The target is fibrinogen-like protein A from Antedon mediterranea.

Target sequence: MRDCGDILQYNPSANGGEYVIQPGDGEPEITVYCDMREDGGWMVIQRRQDGSVDFYRNWKKYKEGFGNVNTEFWLGNEQINRLTADGEFELLIEMTDHLNVMKIARYSLFRIGTEDSNYVLTISGYTATLETKVFPASCVNGSCLSQLQWRLVRPHTRHQQ

Starting nanobody, numbered sequentially along the chain: QVQLQESGGGLVQPGGSLRLSCAASGDFDRIAAVGWYRQAPGHQRELVAVKLVAMGLIYTESVKGRFTISRDNARKMVYLQMNSLKPEDTAVYYCNALRDSFLFFFGGEYGYWGQGTQVTVSS

A model of the two together, with the target as the first chain:
């Protein structure tokens, strides 16, 4: 299985959680968190929810990844490069701020280059929506950010475009 | 809290070069993304370049190969080196800084902003 979309396609009853995937590049397997949604299997590459993990890290930590995929984490620039090397991924970013304002940003193309390129971003097709949800805001470590998640999906595995 | 002040703008001939500087005061060490935007009269503010601590660089297509963004943490400075300038580059240039680099991806809505420096490229 190359990604969460393949897993959901193989097992339509698959639940959200940790999965082992192989991008097909001949390198070691990657453990990812799959968000199994009505519209497809999304790989979560970043999550913030409660401030338990410090995101003020150096280049090496951002290269390798940090945190815990079940709570707060960054997957790692090397792993994201491996996941997006063919350039066929969409990026979905969901954020809820301290005022319970939910924002969604979408990019129809997202790819990160190699370390030699300084992990150059290829990104396009921006759209955004603004939603307000009734939901208690919480402040952690002087921040009122309630939730922030980044998700990747192959467009060919999305349902109900 | 971070305060930003741009400098280095001016009048330059086409093909010339300028180096913009952005001096930061306050808690710059916690800034995870720095960037430059520009706004020409009658136009919306548009992205020029962004440098993310976590990830690579982004340049708008019209400046690729001509402009270079850089960051000096020791001096609390952000720079934009502009080479091969064109009349289309004429604008007010704004320095931008974000405490959370992931907020960059919401269309430039967030962060601390400078007051701007004018760049004029005319023959």
């Amino acid at each position: 299985m190359r990604d969460c979309g393949d897993i959901l396609q193989y097992n339509p009853s698959a639940n959200g959680g940790e999965y082992v995937i192989q991008p097909g590049d001949g390198e070691p397997e990657i453990t990812v968190y799959c968000d199994m949604r009505e519209d497809g299997g999304w790989m979560v590459i970043q999550r913030r929810q409660d401030g338990s993990v410090d995101f003020y890290r150096n280049w090496k930590k951002y290269k390798e990844g940090f945190g815990n995929v079940n709570t707060e984490f960054w997957l790692g620039n090397e792993q994201i490069n491996r996941l997006t090397a063919d350039g066929e991924f969409e990026l979905l970013i969901e954020m809820t701020d301290h005022l319970n304002v939910m924002k969604i940003a979408r990019y129809s193309l997202f790819r990160i280059g190699t370390e030699d390129s300084n992990y150059v971003l290829t990104i396009s097709g921006y759209t955004a929506t603004l939603e307000t949800k009734v939901f208690p805001a919480s402040c952690v470590n002087g921040s009122c950010l309630s939730q922030l998640q980044w998700r990747l999906v192959r467009p060919h595995t999305r349902h109900q475009q | 809290q971070v305060q930003l002040q741009e400098s280095g703008g001016g009048l330059v001939q086409p093909g010339g070069s300028l180096r913009l500087s952005c001096a930061a005061s306050g808690d710059f060490d916690r800034i995870a993304a720095v960037g430059w935007y520009r706004q020409a009269p009658g136009h919306q503010r548009e992205l020029v370049a962004v440098k993310l601590v976590a990830m690579g660089l982004i340049y708008t297509e019209s400046v690729k190969g001509r402009f270079t963004i850089s960051r000096d943490n020791a001096r609390k400075m952000v720079y934009l080196q502009m080479n091969s300038l064109k009349p289309e580059d004429t604008a007010v240039y704004y320095c931008n800084a974000l405490r959370d680099s992931f907020l960059f991806f919401f269309g430039g809505e967030y962060g601390y902003w400078g007051q701007g420096t004018q760049v004029t490229v005319s023959s």

All structures and outcomes here are computed predictions, not laboratory measurements.

## F105Q and E109A

With F105Q and E109A, the binder is expected to bind less tightly. In the starting design, CDR3 residue F105 lies against target I93, Y107, L121, I123 and W150, while binder E109 forms a salt bridge with target K103. The variant cannot be placed reliably. A polar amide in a hydrophobic site and a lost charge pair are both plausible costs.

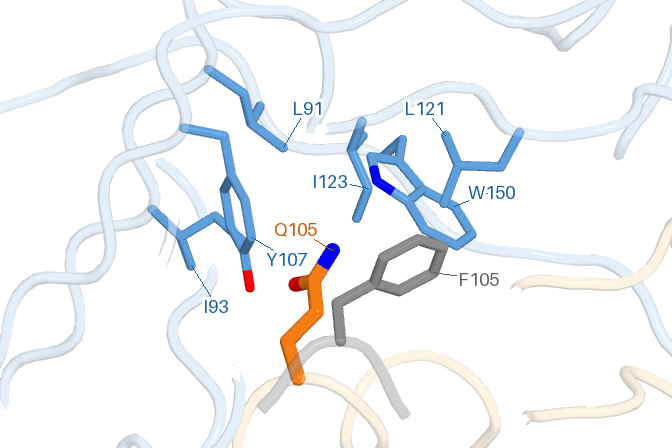
F105Q near target I93, Y107, L121, I123 and W150, with the old side chain gray, the new one orange and target residues blue. Throughout, dashed lines are the polar contacts of just the one model drawn; the text goes by what most predictions agree on, which may be fewer bonds.

## D29N and D100E

For the D29N, D100E variant, predicted affinity declines. Binder D29, in CDR1, makes a backbone hydrogen bond to target Y56, and D100, in CDR3, pairs with target R48. Glutamate keeps the charge but may be too long for that pairing, although the uncertain pose and the accompanying mutation leave this open.

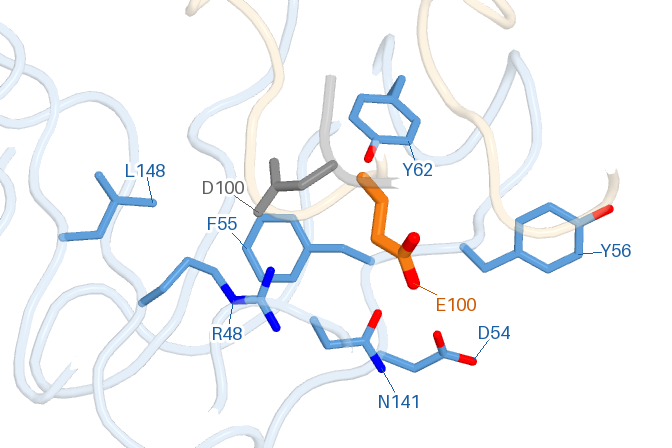
D100E with target R48, F55, Y56 and L148.

## V53L and L57V

The modelled interaction between the target and the V53L, L57V variant benefits. In CDR2, V53 only grazes target R57 and W59, whereas the longer leucine rests against target Y56 and Y62. Binder position 57 gives up marginal contacts with target N118, V120 and L121. The new aromatic packing is the likelier explanation, though neither mutation is tested alone. Both enter the parent sequence.

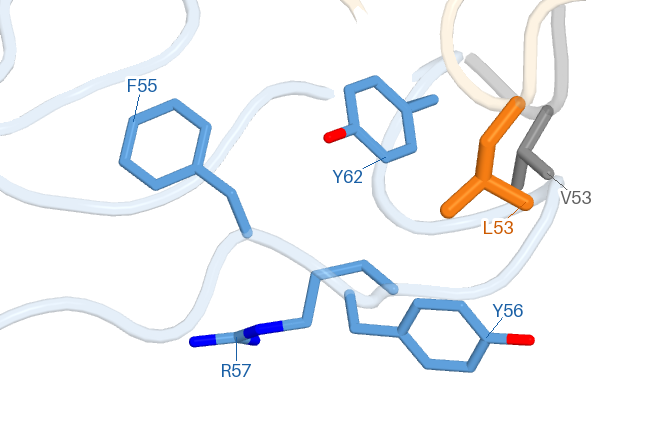
V53L with target F55, Y56, R57 and Y62.

## Y110Q

The Y110Q variant is predicted to bind much more weakly than the parent sequence. The CDR3 tyrosine covers target M95 and hydrogen-bonds to target K103, while glutamine touches target F135 instead. The site appears to favor a ring that supplies both a nonpolar face and a polar tip.

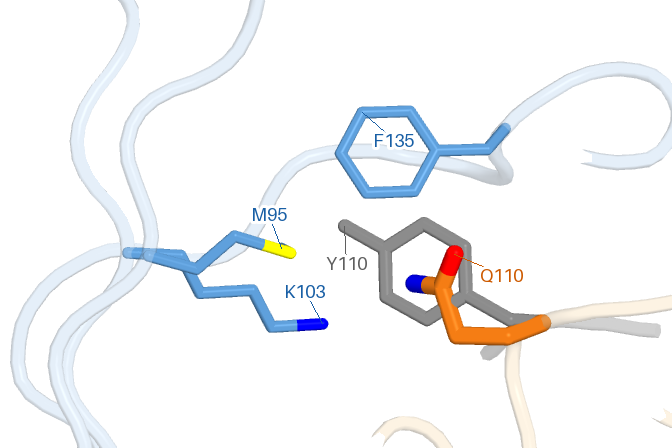
Y110Q with target M95, K103 and F135.

## G56M

Compared with the parent sequence, G56M produces looser predicted binding. The CDR2 glycine lies just within reach of target N118. Methionine reaches target W74, but the binder shifts: its R30 loses target D54 and Y56, and its M55 leaves target I112. There may be too little room here for a large side chain.

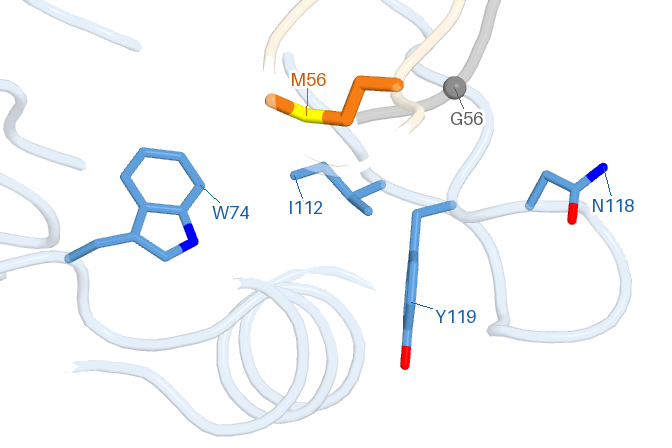
G56M with target W74, I112, N118 and Y119.

## D100G

With D100G, predicted binding is sharply down. Glycine removes the carboxylate that pairs with target R48, and no dependable pose emerges. This single mutation suggests that the salt bridge anchors CDR3, though added loop flexibility may also contribute.

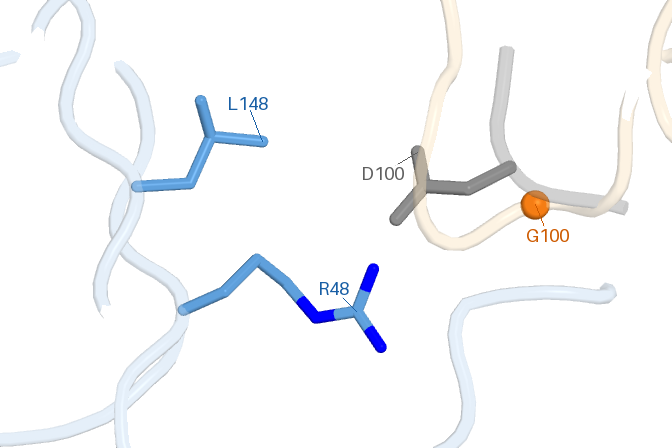
D100G laid onto the parent pose, with target R48 and L148.

## L53F

With L53F, the binder is expected to bind less tightly. Leucine contacts target Y56 and Y62. Phenylalanine keeps Y62 but exchanges Y56 for target N58 and W59, and the salt bridge from binder R30 to target D54 disappears. The ring seems too bulky to sit where leucine does.

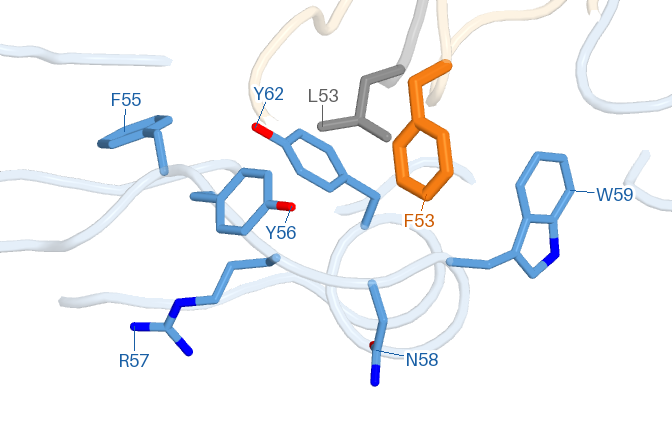
L53F with target Y56, N58, W59 and Y62.

## D29M and V57Y

For the D29M, V57Y variant, computed affinity falls. Binder position 29 keeps its backbone hydrogen bond to target Y56, and neither valine nor tyrosine at binder position 57 engages the target consistently. The contacts do not explain the decline.

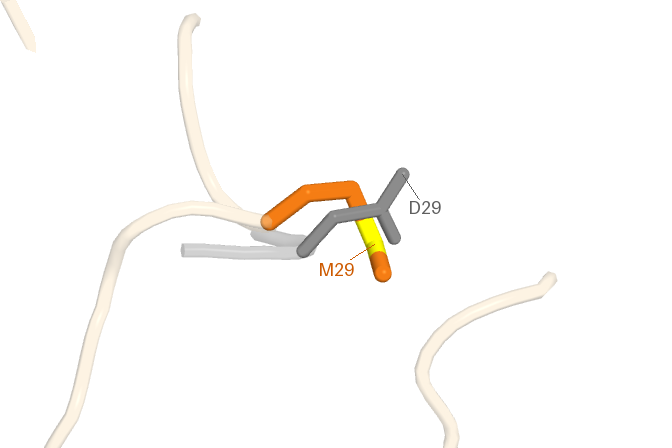
D29M, with no target residue close enough to be drawn.

## I58K

The predicted interaction between the target and the I58K variant suffers greatly. Binder I58, in CDR2, rests on target L121, part of the strand surface also used by binder F105. With lysine, the binder has no reliable placement, perhaps because a charge is poorly tolerated against this nonpolar patch.

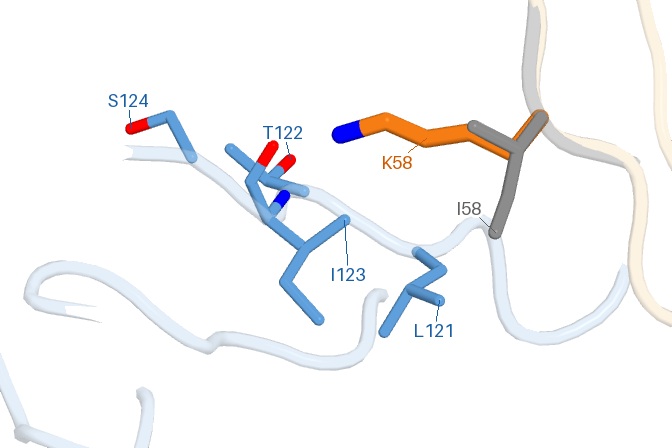
I58K laid onto the parent pose, with target L121, T122, I123 and S124.

## R30H and F105M

Binding of the R30H, F105M variant is modelled as far weaker than that of the parent sequence. In CDR1, R30 pairs with target D54 and lies along target Y56; histidine only brushes Y56. Methionine keeps most of the F105 contacts but misses target L121. The pose also moves, separating binder F102 from target F55 and binder F106 from target L148. Either mutation could be responsible.

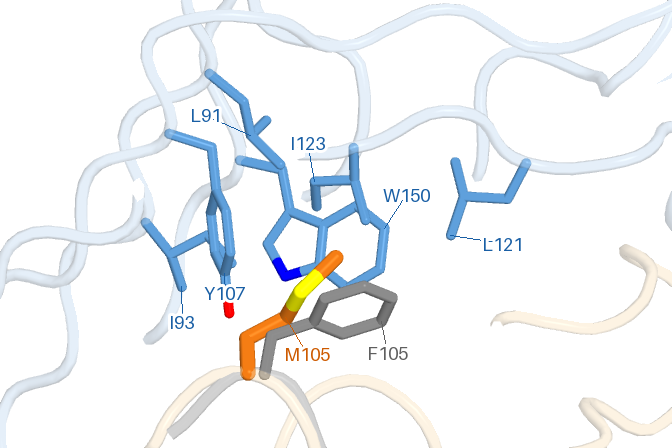
F105M with target I93, Y107, L121, I123 and W150.

## V57N

Relative to the parent sequence, V57N produces roughly equivalent predicted binding. Neither side chain makes lasting target contact, which probably explains the tolerance. Elsewhere, binder G56, D100 and Y112 gain contacts with target N118, L145 and N141, respectively, while binder M55 leaves target W150. The parent sequence keeps valine.

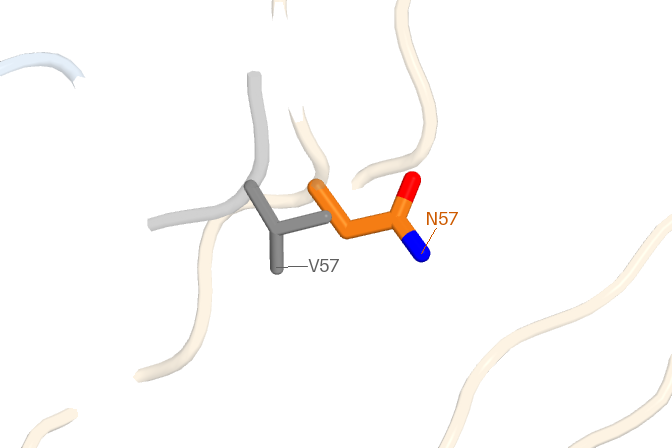
V57N, with no target residue close enough to be drawn.

## F102L and F105S

For F102L with F105S, predicted binding is down substantially. In CDR3, F102 contacts target Q46, F55, W74, L148 and W150, and leucine loses F55 and W74. Serine keeps only target Y107 of the F105 partners, adding a backbone hydrogen bond to target Y126. Binder R30 also loses its contacts. The smaller side chains probably leave the hydrophobic surface underfilled, although their separate effects are unknown.

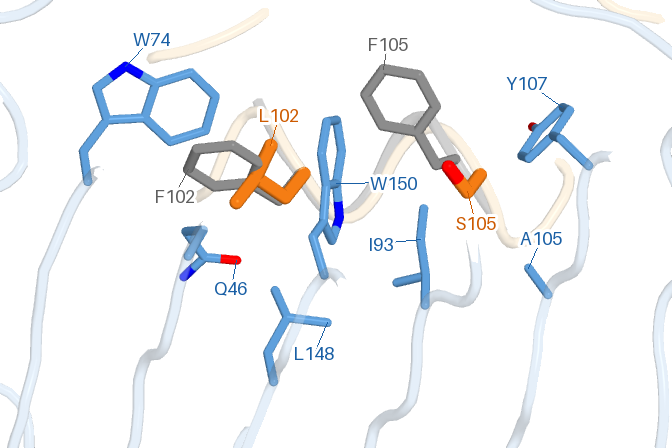
F102L and F105S with target Q46, W74, I93, Y107, L148 and W150.

## F102H

With F102H, the binder is expected to bind less tightly. Histidine abandons all the phenylalanine's partners and touches target M95 in a shifted pose. Binder L52, G56 and I58 gain contacts, but L53 leaves target Y56 and Y62. A smaller, more polar ring apparently cannot hold this site.

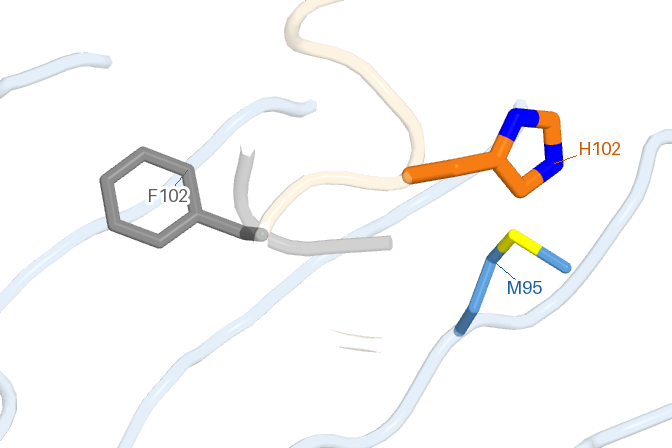
F102H with target M95, the old binder laid onto the new pose.

## I31M and F106I

For the I31M, F106I variant, predicted affinity drops. In CDR1, position 31 loses a marginal contact with target Y56. In CDR3, F106 spans target I93, M95, K103, I104, A105 and L148, whereas isoleucine retains only M95 and the binder shifts. Loss of the broad ring is the likelier cause, though it is not isolated.

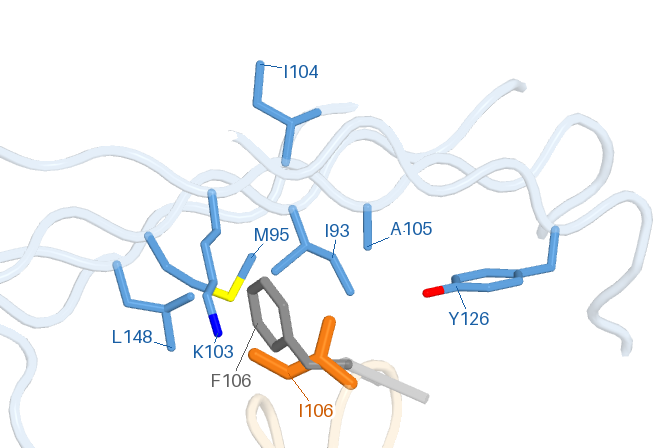
F106I with target I93, M95, K103, I104, A105 and L148.

## S101W

The modelled interaction between the target and the S101W variant benefits greatly. The CDR3 serine has no consistent partner, whereas tryptophan packs against target Y62, W74 and W150 and hydrogen-bonds to Y62. Binder M55 gives up target I112 and W150, while binder A32, G56 and F102 gain contacts with target Y56, N118 and R48, respectively. The indole appears to fill an underused aromatic site, and the mutation is carried forward.

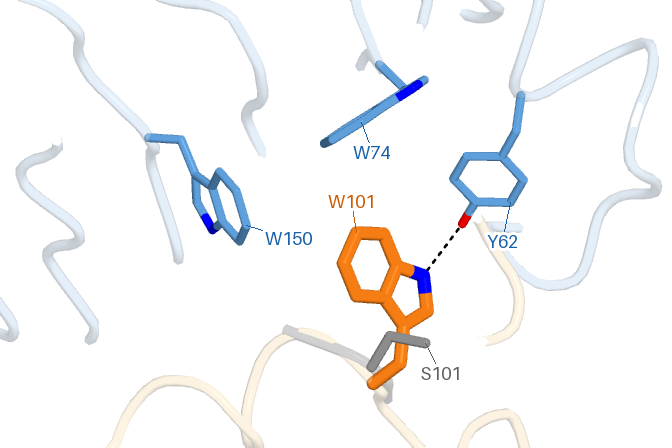
S101W with target Y62, W74 and W150.

## The resulting design

The best design carries V53L, L57V and S101W. It has a confidently modelled interface and is predicted to bind far better than the starting nanobody.

Final sequence: QVQLQESGGGLVQPGGSLRLSCAASGDFDRIAAVGWYRQAPGHQRELVAVKLLAMGVIYTESVKGRFTISRDNARKMVYLQMNSLKPEDTAVYYCNALRDWFLFFFGGEYGYWGQGTQVTVSS

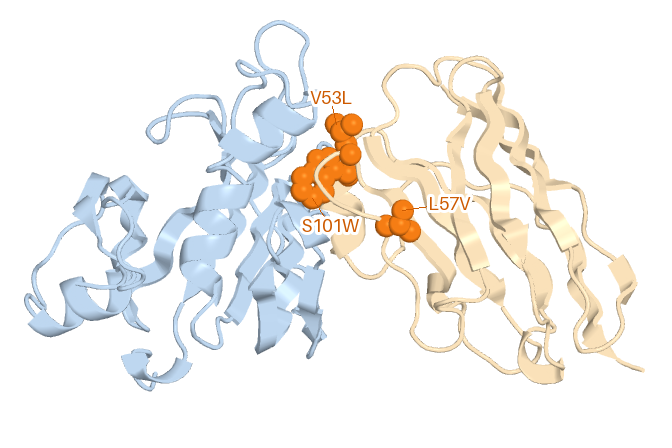
The final complex, with the target pale blue, the binder pale orange and side chains that differ from the start as orange spheres.

## What the predictions favor

The predictions favor an aromatic CDR3 spread across the target's hydrophobic strands. Binder W101 engages target Y62, W74 and W150, with F102 beside it on target F55, W74, L148 and W150. Binder Y110 covers target M95 and bonds to K103. Phenylalanines at binder 105 and 106 complete the surface around target I93, although the evidence for them comes only from paired mutations.

Around this core, the models favor binder D100 opposite target R48, a medium-sized aliphatic residue at binder 53 against target Y56 and Y62, glycine at binder 56, and a nonpolar residue at binder 58 over target L121. Binder R30 pairs with target D54 but is never varied alone, and binder position 57 tolerates asparagine.

The changes to avoid, on these predictions, are smaller or more polar replacements for the CDR3 aromatics, removal of the acid at binder 100, a positive charge at binder 58, and extra bulk at binder 56 or beyond leucine at binder 53.